Single-residue replacements in a minibinder against a PqqD family protein

The target is a PqqD family protein from Bacteroidota, and the sequence shown may be one domain of it.

Target sequence: MMKLRKNIAISESGFIFDPTSGDSFSLNEVGLEILELLRDDKSAEEITTHFTNQYEIDPVSFEKYFFDFVGMLKYYQLIDEDEED

Starting binder sequence: SPNRKPPKNTANIKPLPPNLKGWKRKVDLFIRFMERKGIITKKEKKELLRELKKASRKGIRKMMKELLKDPEVREALKEWVQEVAKREGLAQ

All structures and binding outcomes here are predictions, with no experimental measurement behind them.

1. Under R74P, predicted binding is far worse than for the starting design, which serves as the reference until a variant outranks it. Binder Arg74, in helix 4, rests against target Lys6, whereas the proline variant cannot be placed on the target with confidence. Proline lacks a backbone amide hydrogen and restricts the chain, so it probably distorts the helix as well as removing a contact. Arg74 is retained.

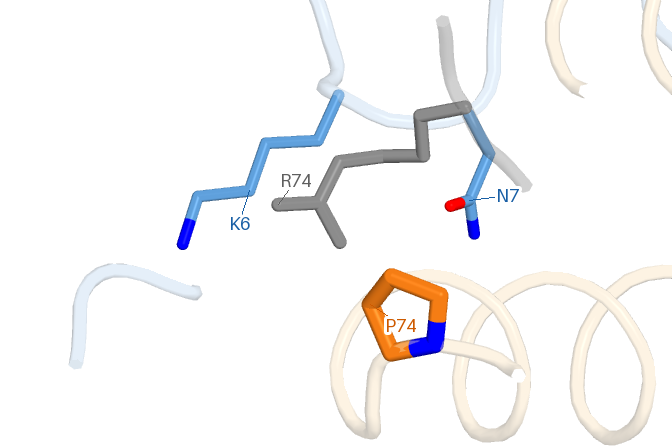
The R74P variant laid onto the reference pose, with the old side chain in gray, the new one in orange, and target Lys6 and Asn7 in blue. Each close-up shows one of several predicted models, with close polar atoms joined by dashes; the text follows the consensus of the predictions, so the two can differ.

2. By the model's reckoning, the N9W variant is about as good a binder as the reference. Asn9, in the binder's N-terminal loop, only grazes target Asn28 and Val30. Tryptophan lies against target Ile57 and Tyr65, and binder Gln82 gains a hydrogen bond to target Glu12. These contacts do not explain the lack of benefit, and the replacement is not kept.

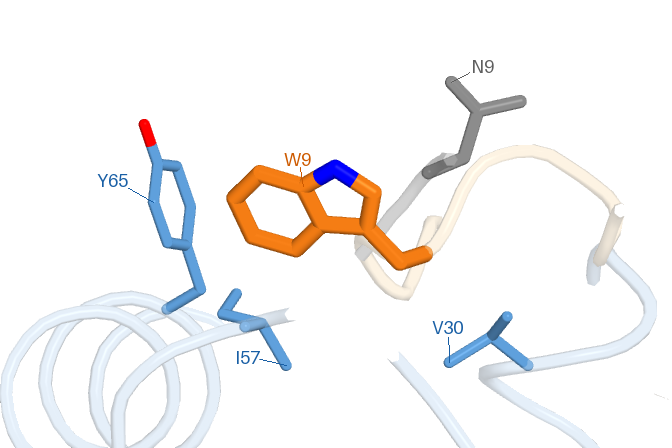
N9W beside target Val30, Ile57 and Tyr65, with the old binder laid onto the new pose.

3. Benchmarked against the reference, the L90A variant ranks lower for predicted binding. Leu90, in the binder's C-terminal loop, packs against target Phe15 and forms a backbone hydrogen bond to target Ser13. Alanine holds no lasting contact, and binder Ala91 leaves target Gly14 and Phe15. A methyl group seems too small to secure the tail against the aromatic ring, and Leu90 stays.

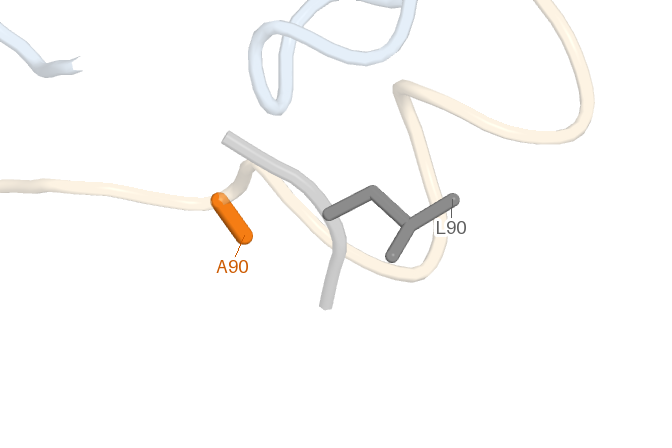
L90A, with the old binder laid onto the new pose and no target residue near enough to draw.

4. The L90I replacement is predicted to make the binder bind worse than the reference. Isoleucine matches leucine in size and hydrophobicity, yet it too lets go of target Ser13 and Phe15, and binder Ala91 again loses target Gly14 and Phe15. Together with the alanine result, this suggests a requirement for leucine's shape, which branches farther from the backbone. The reference is unchanged.

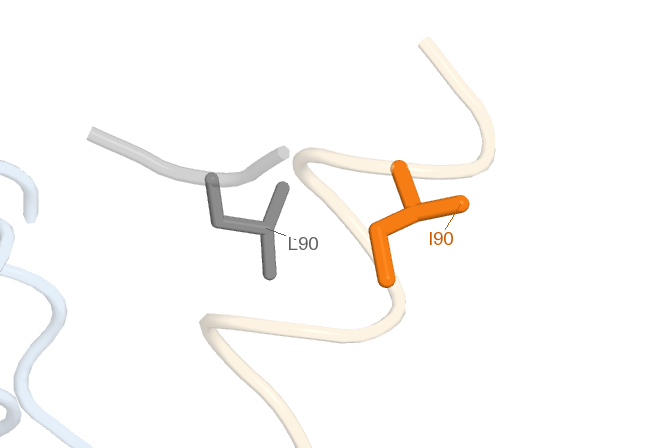
L90I, with the old binder laid onto the new pose and no target residue within drawing range.

5. When A85E is modeled, the complex is about as stable as with the reference. Binder Ala85, in helix 4, touches target Phe15, while glutamate instead hydrogen-bonds to target Ser11 and Ser13, whose hydroxyls suit a carboxylate. Binder Leu90 loses its bond to target Ser13, and binder Ala91 its contact with target Gly14. Gains and losses may cancel, and Ala85 is retained.

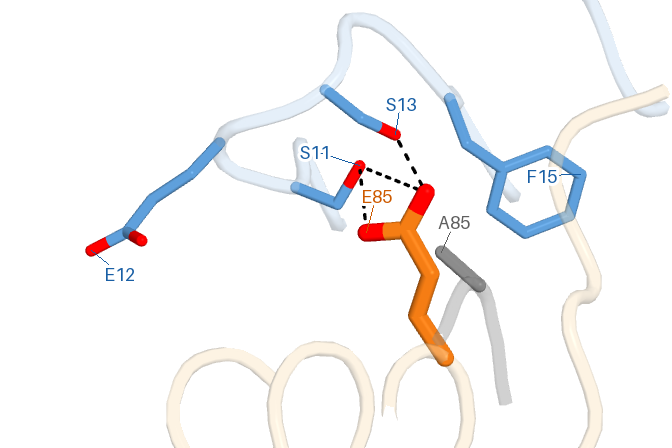
A85E with target Ser11, Glu12, Ser13 and Phe15.

6. With the binder modified through L77G, its computed affinity holds roughly level with the reference. Binder Leu77, in helix 4, sits against target Ala9 and Pro19, neither of which glycine engages. Binder Arg74 also leaves target Lys6, while binder Arg4 gains contacts with target Thr52, Gln54 and Tyr55. Either the leucine contributes little or the distant gains compensate for it. The replacement is not carried forward.

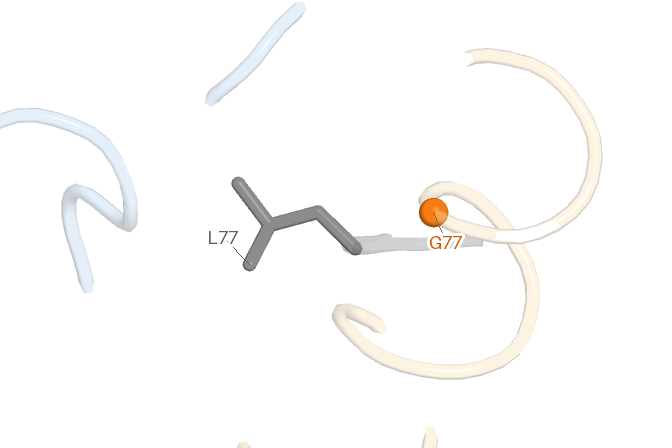
L77G, with the old binder laid onto the new pose and no target residue close enough to show.

7. Under P18K, predicted binding is better than for the reference. Pro18, in the loop after the binder's strand, has no persistent partner. Lysine forms a salt bridge with target Asp23 and a hydrogen bond to the backbone of target Ser21. Elsewhere, binder Lys5 pairs with the backbone of target Gln54 and Glu56, although binder Leu90 loses its bond to target Ser13. A long cation reaching an acidic residue plausibly explains the gain, perhaps helped by the N-terminal pairing. This variant becomes the reference.

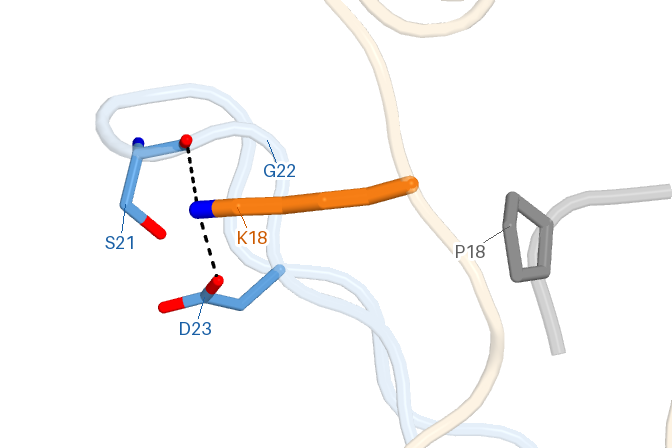
P18K beside target Ser21, Gly22 and Asp23, with the old binder laid onto the new pose.

8. By the model's reckoning, the K14L variant is a weaker binder than the reference. Position 14 lies in the binder's strand and pairs through its backbone with target Ser26 whether it carries lysine or leucine. Farther away, binder Lys5 loses its backbone bonds to target Gln54 and Glu56. The local contacts do not account for the decline, and Lys14 is kept.

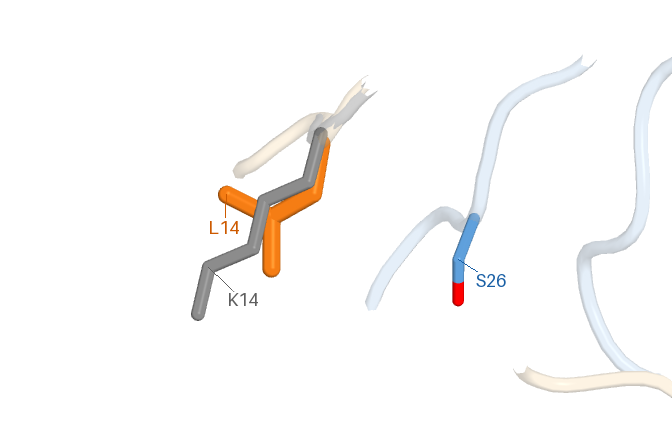
K14L with target Ser26.

9. Set against the reference, the I60Q variant ranks lower for computed binding. Binder Ile60, in helix 3, only brushes target Pro19, whereas glutamine hydrogen-bonds to that residue's backbone. Binder Trp23 meanwhile loses both its hydrogen bond and its packing with the same proline, and binder Lys18 loses its bond to target Ser21. Glutamine appears to displace a more useful partner, and Ile60 remains.

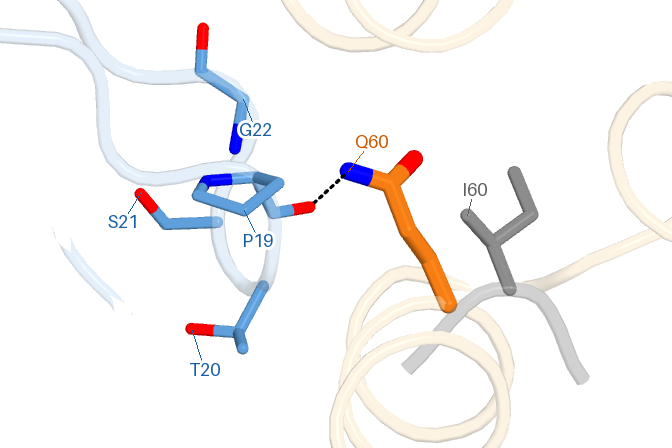
I60Q with target Pro19, Thr20, Ser21 and Gly22.

10. The W23D replacement is expected to make the binder bind far worse than the reference. Binder Trp23, in helix 1, spreads across the target loop from Pro19 to Gly22 and hydrogen-bonds to the backbone of that proline. Aspartate merely skims target Gly22, and binder Lys26 leaves target Phe17. A short anion supplies neither the indole's broad surface nor its hydrogen-bond donor, which probably outweighs the contacts gained elsewhere. Trp23 is retained.

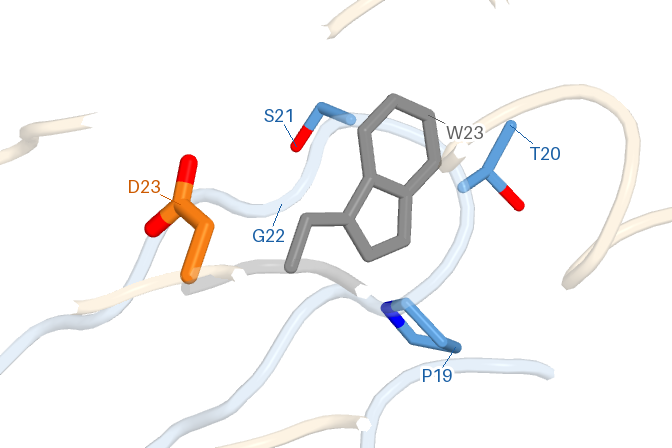
W23D with target Pro19, Thr20, Ser21 and Gly22.

11. When L16E is modeled, the complex is destabilized relative to the reference. Binder Leu16, just past the strand, contacts target Phe15, Ser24 and Phe25. Glutamate preserves the backbone pairing with target Ser24 and adds a hydrogen bond to target Ser26, but gives up Phe15. Binder Lys5 also detaches from target Gln54, Tyr55 and Glu56. A carboxylate seems poorly suited to this partly aromatic surface, and Leu16 stays.

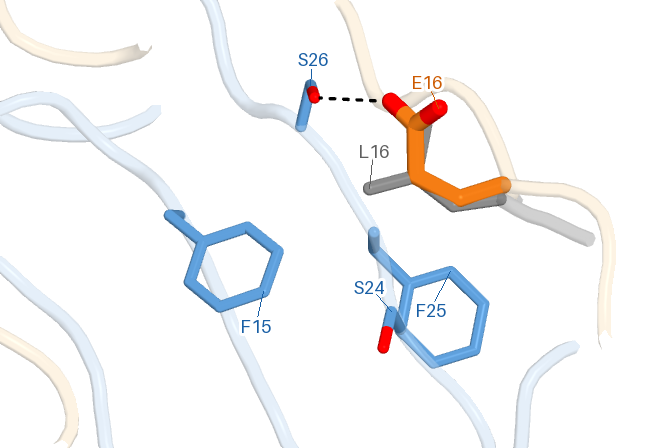
L16E with target Phe15, Ser24, Phe25 and Ser26.

12. With the binder modified through K78Q, its predicted affinity rises above that of the reference. Binder Lys78, in helix 4, places a positive charge close to target Arg39. Neutral glutamine hydrogen-bonds to that arginine and to the backbone of target Ile10, a residue that binder Val81 and Gln82 now also engage. The likely benefit is an exchange of repulsion for hydrogen bonding, although the two effects cannot be separated here. This variant, carrying P18K and K78Q, becomes the reference.

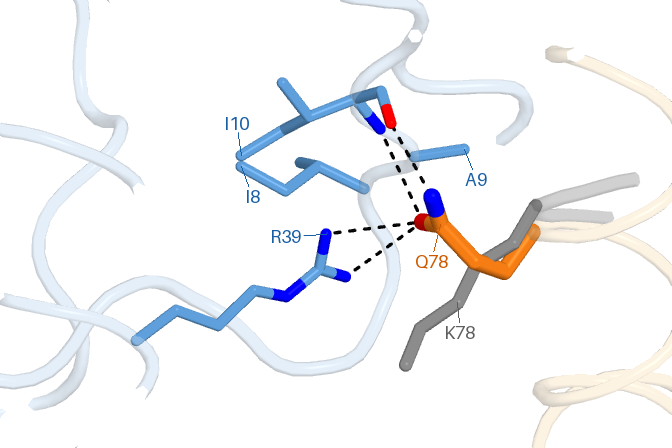
K78Q with target Ile8, Ala9, Ile10 and Arg39.

13. Under K5W, computed binding is worse than for the reference. Lys5, in the binder's N-terminal loop, pairs with the backbone of target Gln54 and Glu56. Tryptophan abandons that pairing and settles among target Val30, Phe51, Tyr55, Ile57, Phe62 and Tyr65. Binder Asn3 takes up the bond to target Glu56, while binder Arg4 loses target Thr52, Asn53 and Gln54. Rearranging the loop may cost more than the hydrophobic packing returns, and Lys5 is kept.

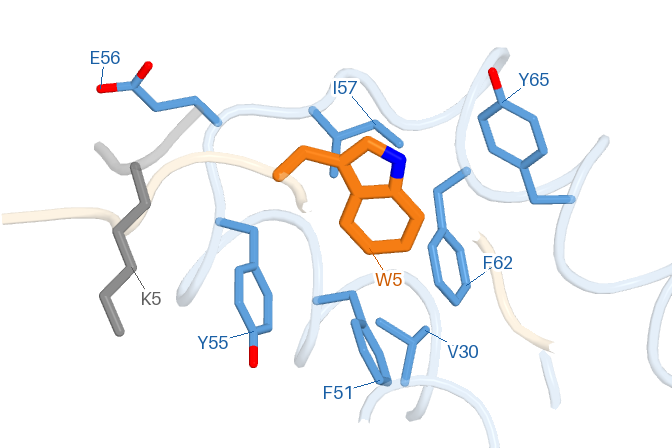
K5W among target Val30, Phe51, Tyr55, Glu56, Ile57, Phe62 and Tyr65, with the old binder laid onto the new pose.

14. In the model's estimate, the K14I variant is a weaker binder than the reference. Isoleucine generally suits a strand, and the backbone bond from binder position 14 to target Ser26 survives. As with leucine, however, binder Lys5 loses its bond to target Gln54. Both results suggest that lysine is preferable to an aliphatic side chain here, for reasons the local contacts do not reveal. The reference stands.

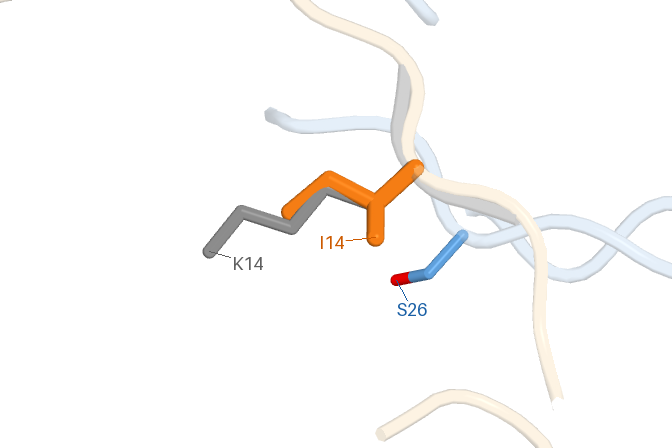
K14I with target Ser26.

15. Benchmarked against the reference, the I13E variant ranks far lower for predicted binding. Ile13 projects from the binder's strand into a hydrophobic cluster of target Phe25, Leu27, Phe69, Met72 and Tyr76. Glutamate finds no stable contact, and binder Arg4 also loses its hold on target Thr52, Asn53 and Gln54. Burying a charge among these side chains would be costly, so the strand probably loses a principal anchor. Ile13 is retained.

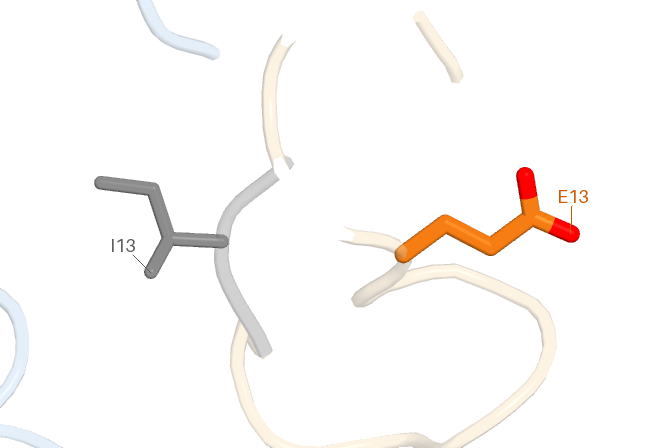
I13E, with the old binder laid onto the new pose and no target residue near enough to draw.

16. The L16E replacement, now made in the reference that includes K78Q, is predicted to make the binder bind worse. Binder Leu16 here lies against target Phe15, Ser24, Phe25 and Ser26, of which glutamate keeps only Ser24 and Phe25. Nothing is lost elsewhere this time, which strengthens the inference that the penalty arises locally, from lost packing or an ill-placed charge. Leu16 again stays.

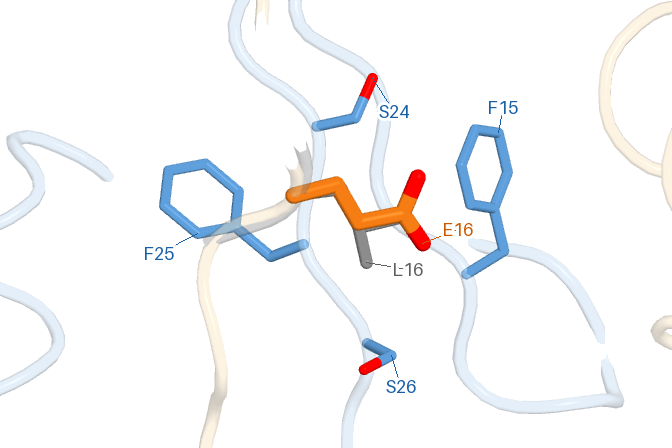
L16E beside target Phe15, Ser24, Phe25 and Ser26.

17. When Q78P is modeled, the complex is greatly destabilized relative to the reference. Binder Gln78 hydrogen-bonds to target Ile10 and Arg39, but no reliable binding arrangement emerges for the proline variant. Proline cannot reproduce those side-chain bonds and, as at binder position 74, probably disrupts helix 4. Gln78 is kept.

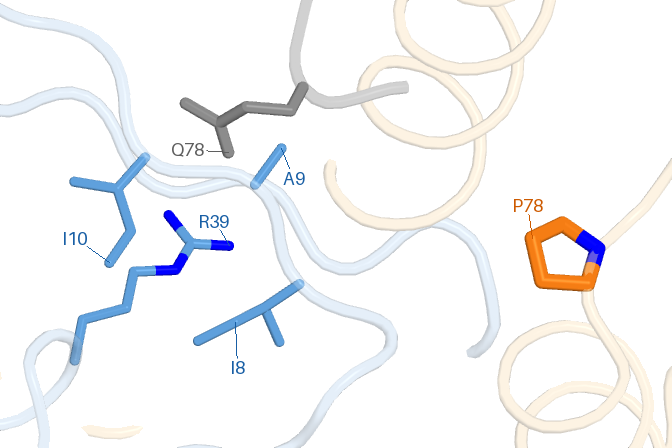
The Q78P variant laid onto the reference pose, beside target Ile8, Ala9, Ile10 and Arg39.

18. With the binder modified through L16H, its expected affinity stays close to that of the reference. Like binder Leu16, histidine contacts target Phe15, Ser24 and Phe25 and maintains the backbone pairing, and it also hydrogen-bonds to target Ser26. The contrast with glutamate suggests that this loop position tolerates polarity if the side chain is largely uncharged and still reaches target Phe15. The replacement is not adopted.

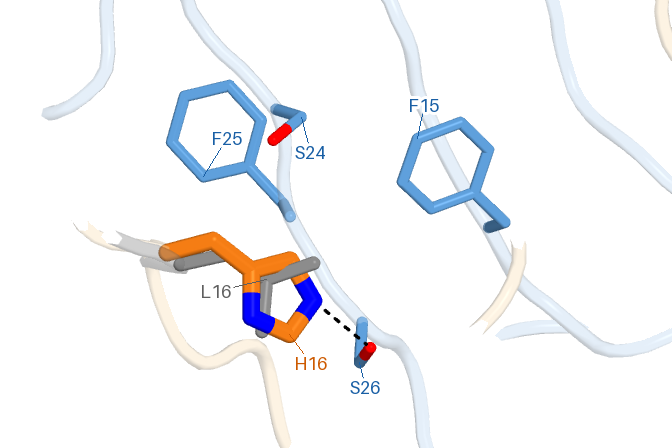
L16H with target Phe15, Ser24, Phe25 and Ser26.

19. Under K65D, predicted binding is essentially unchanged from the reference. Binder Lys65, in helix 3, leans on target Thr20, while aspartate makes only glancing contact with target Asn7 and Thr20. Binder Val81 and Gln82 also lose their contacts with target Ile10. Tolerance of a charge reversal suggests that this position is peripheral, and the reference is unchanged.

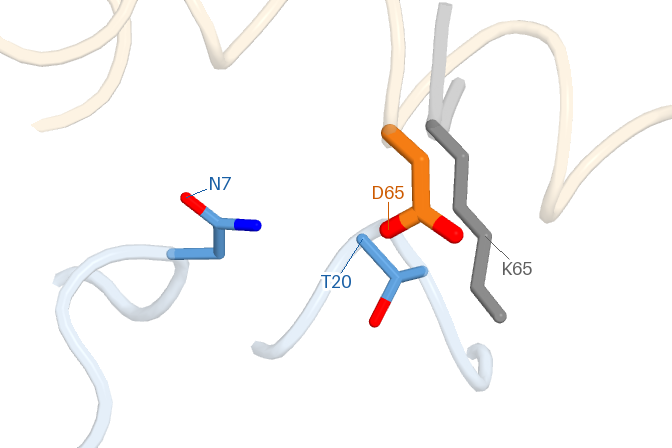
K65D with target Asn7 and Thr20.

The best design in the series carries P18K and K78Q. It ranks far above the starting design for predicted binding, and its interface is modeled with confidence.

Final binder sequence: SPNRKPPKNTANIKPLPKNLKGWKRKVDLFIRFMERKGIITKKEKKELLRELKKASRKGIRKMMKELLKDPEVREALQEWVQEVAKREGLAQ

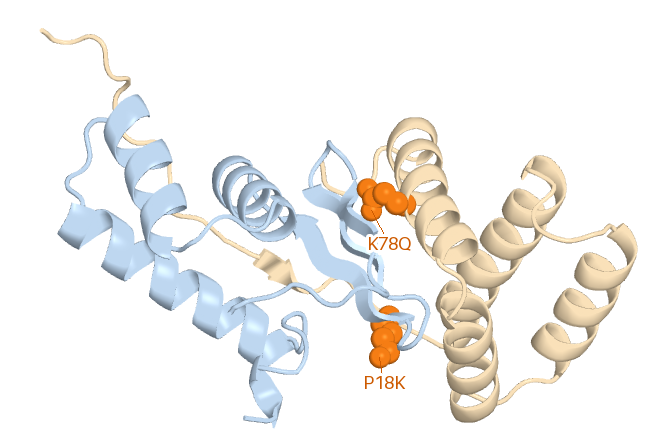
The whole final complex, with the target in pale blue, the binder in pale orange, and the side chains that differ from the start as orange spheres.

The predictions favor a binder that pairs its backbone with target Ser24, Ser26 and Asn28 and supports that pairing with well-fitted nonpolar side chains. The clearest anchors are binder Ile13, in the hydrophobic cluster around target Phe25 and Phe69, and binder Trp23, which offers a broad ring and a hydrogen-bond donor to the target loop at Pro19. Target Phe15 appears best served by leucine or histidine at binder position 16 and by leucine at binder position 90. Around these anchors, the favored residues complement the target's charges, with lysine at binder position 18 facing target Asp23 and neutral glutamine at binder position 78 facing target Arg39. Lysine is also preferred to the hydrophobic alternatives tried at binder positions 5 and 14.

The predictions disfavor proline within the binder's helix 4, acidic side chains at binder positions 13, 16 and 23, and a positive charge beside target Arg39. They also weigh against new contacts that come at the expense of existing ones, as with I60Q and K5W. Binder positions 9, 65, 77 and 85 look more permissive, although that judgment rests on a single replacement at each.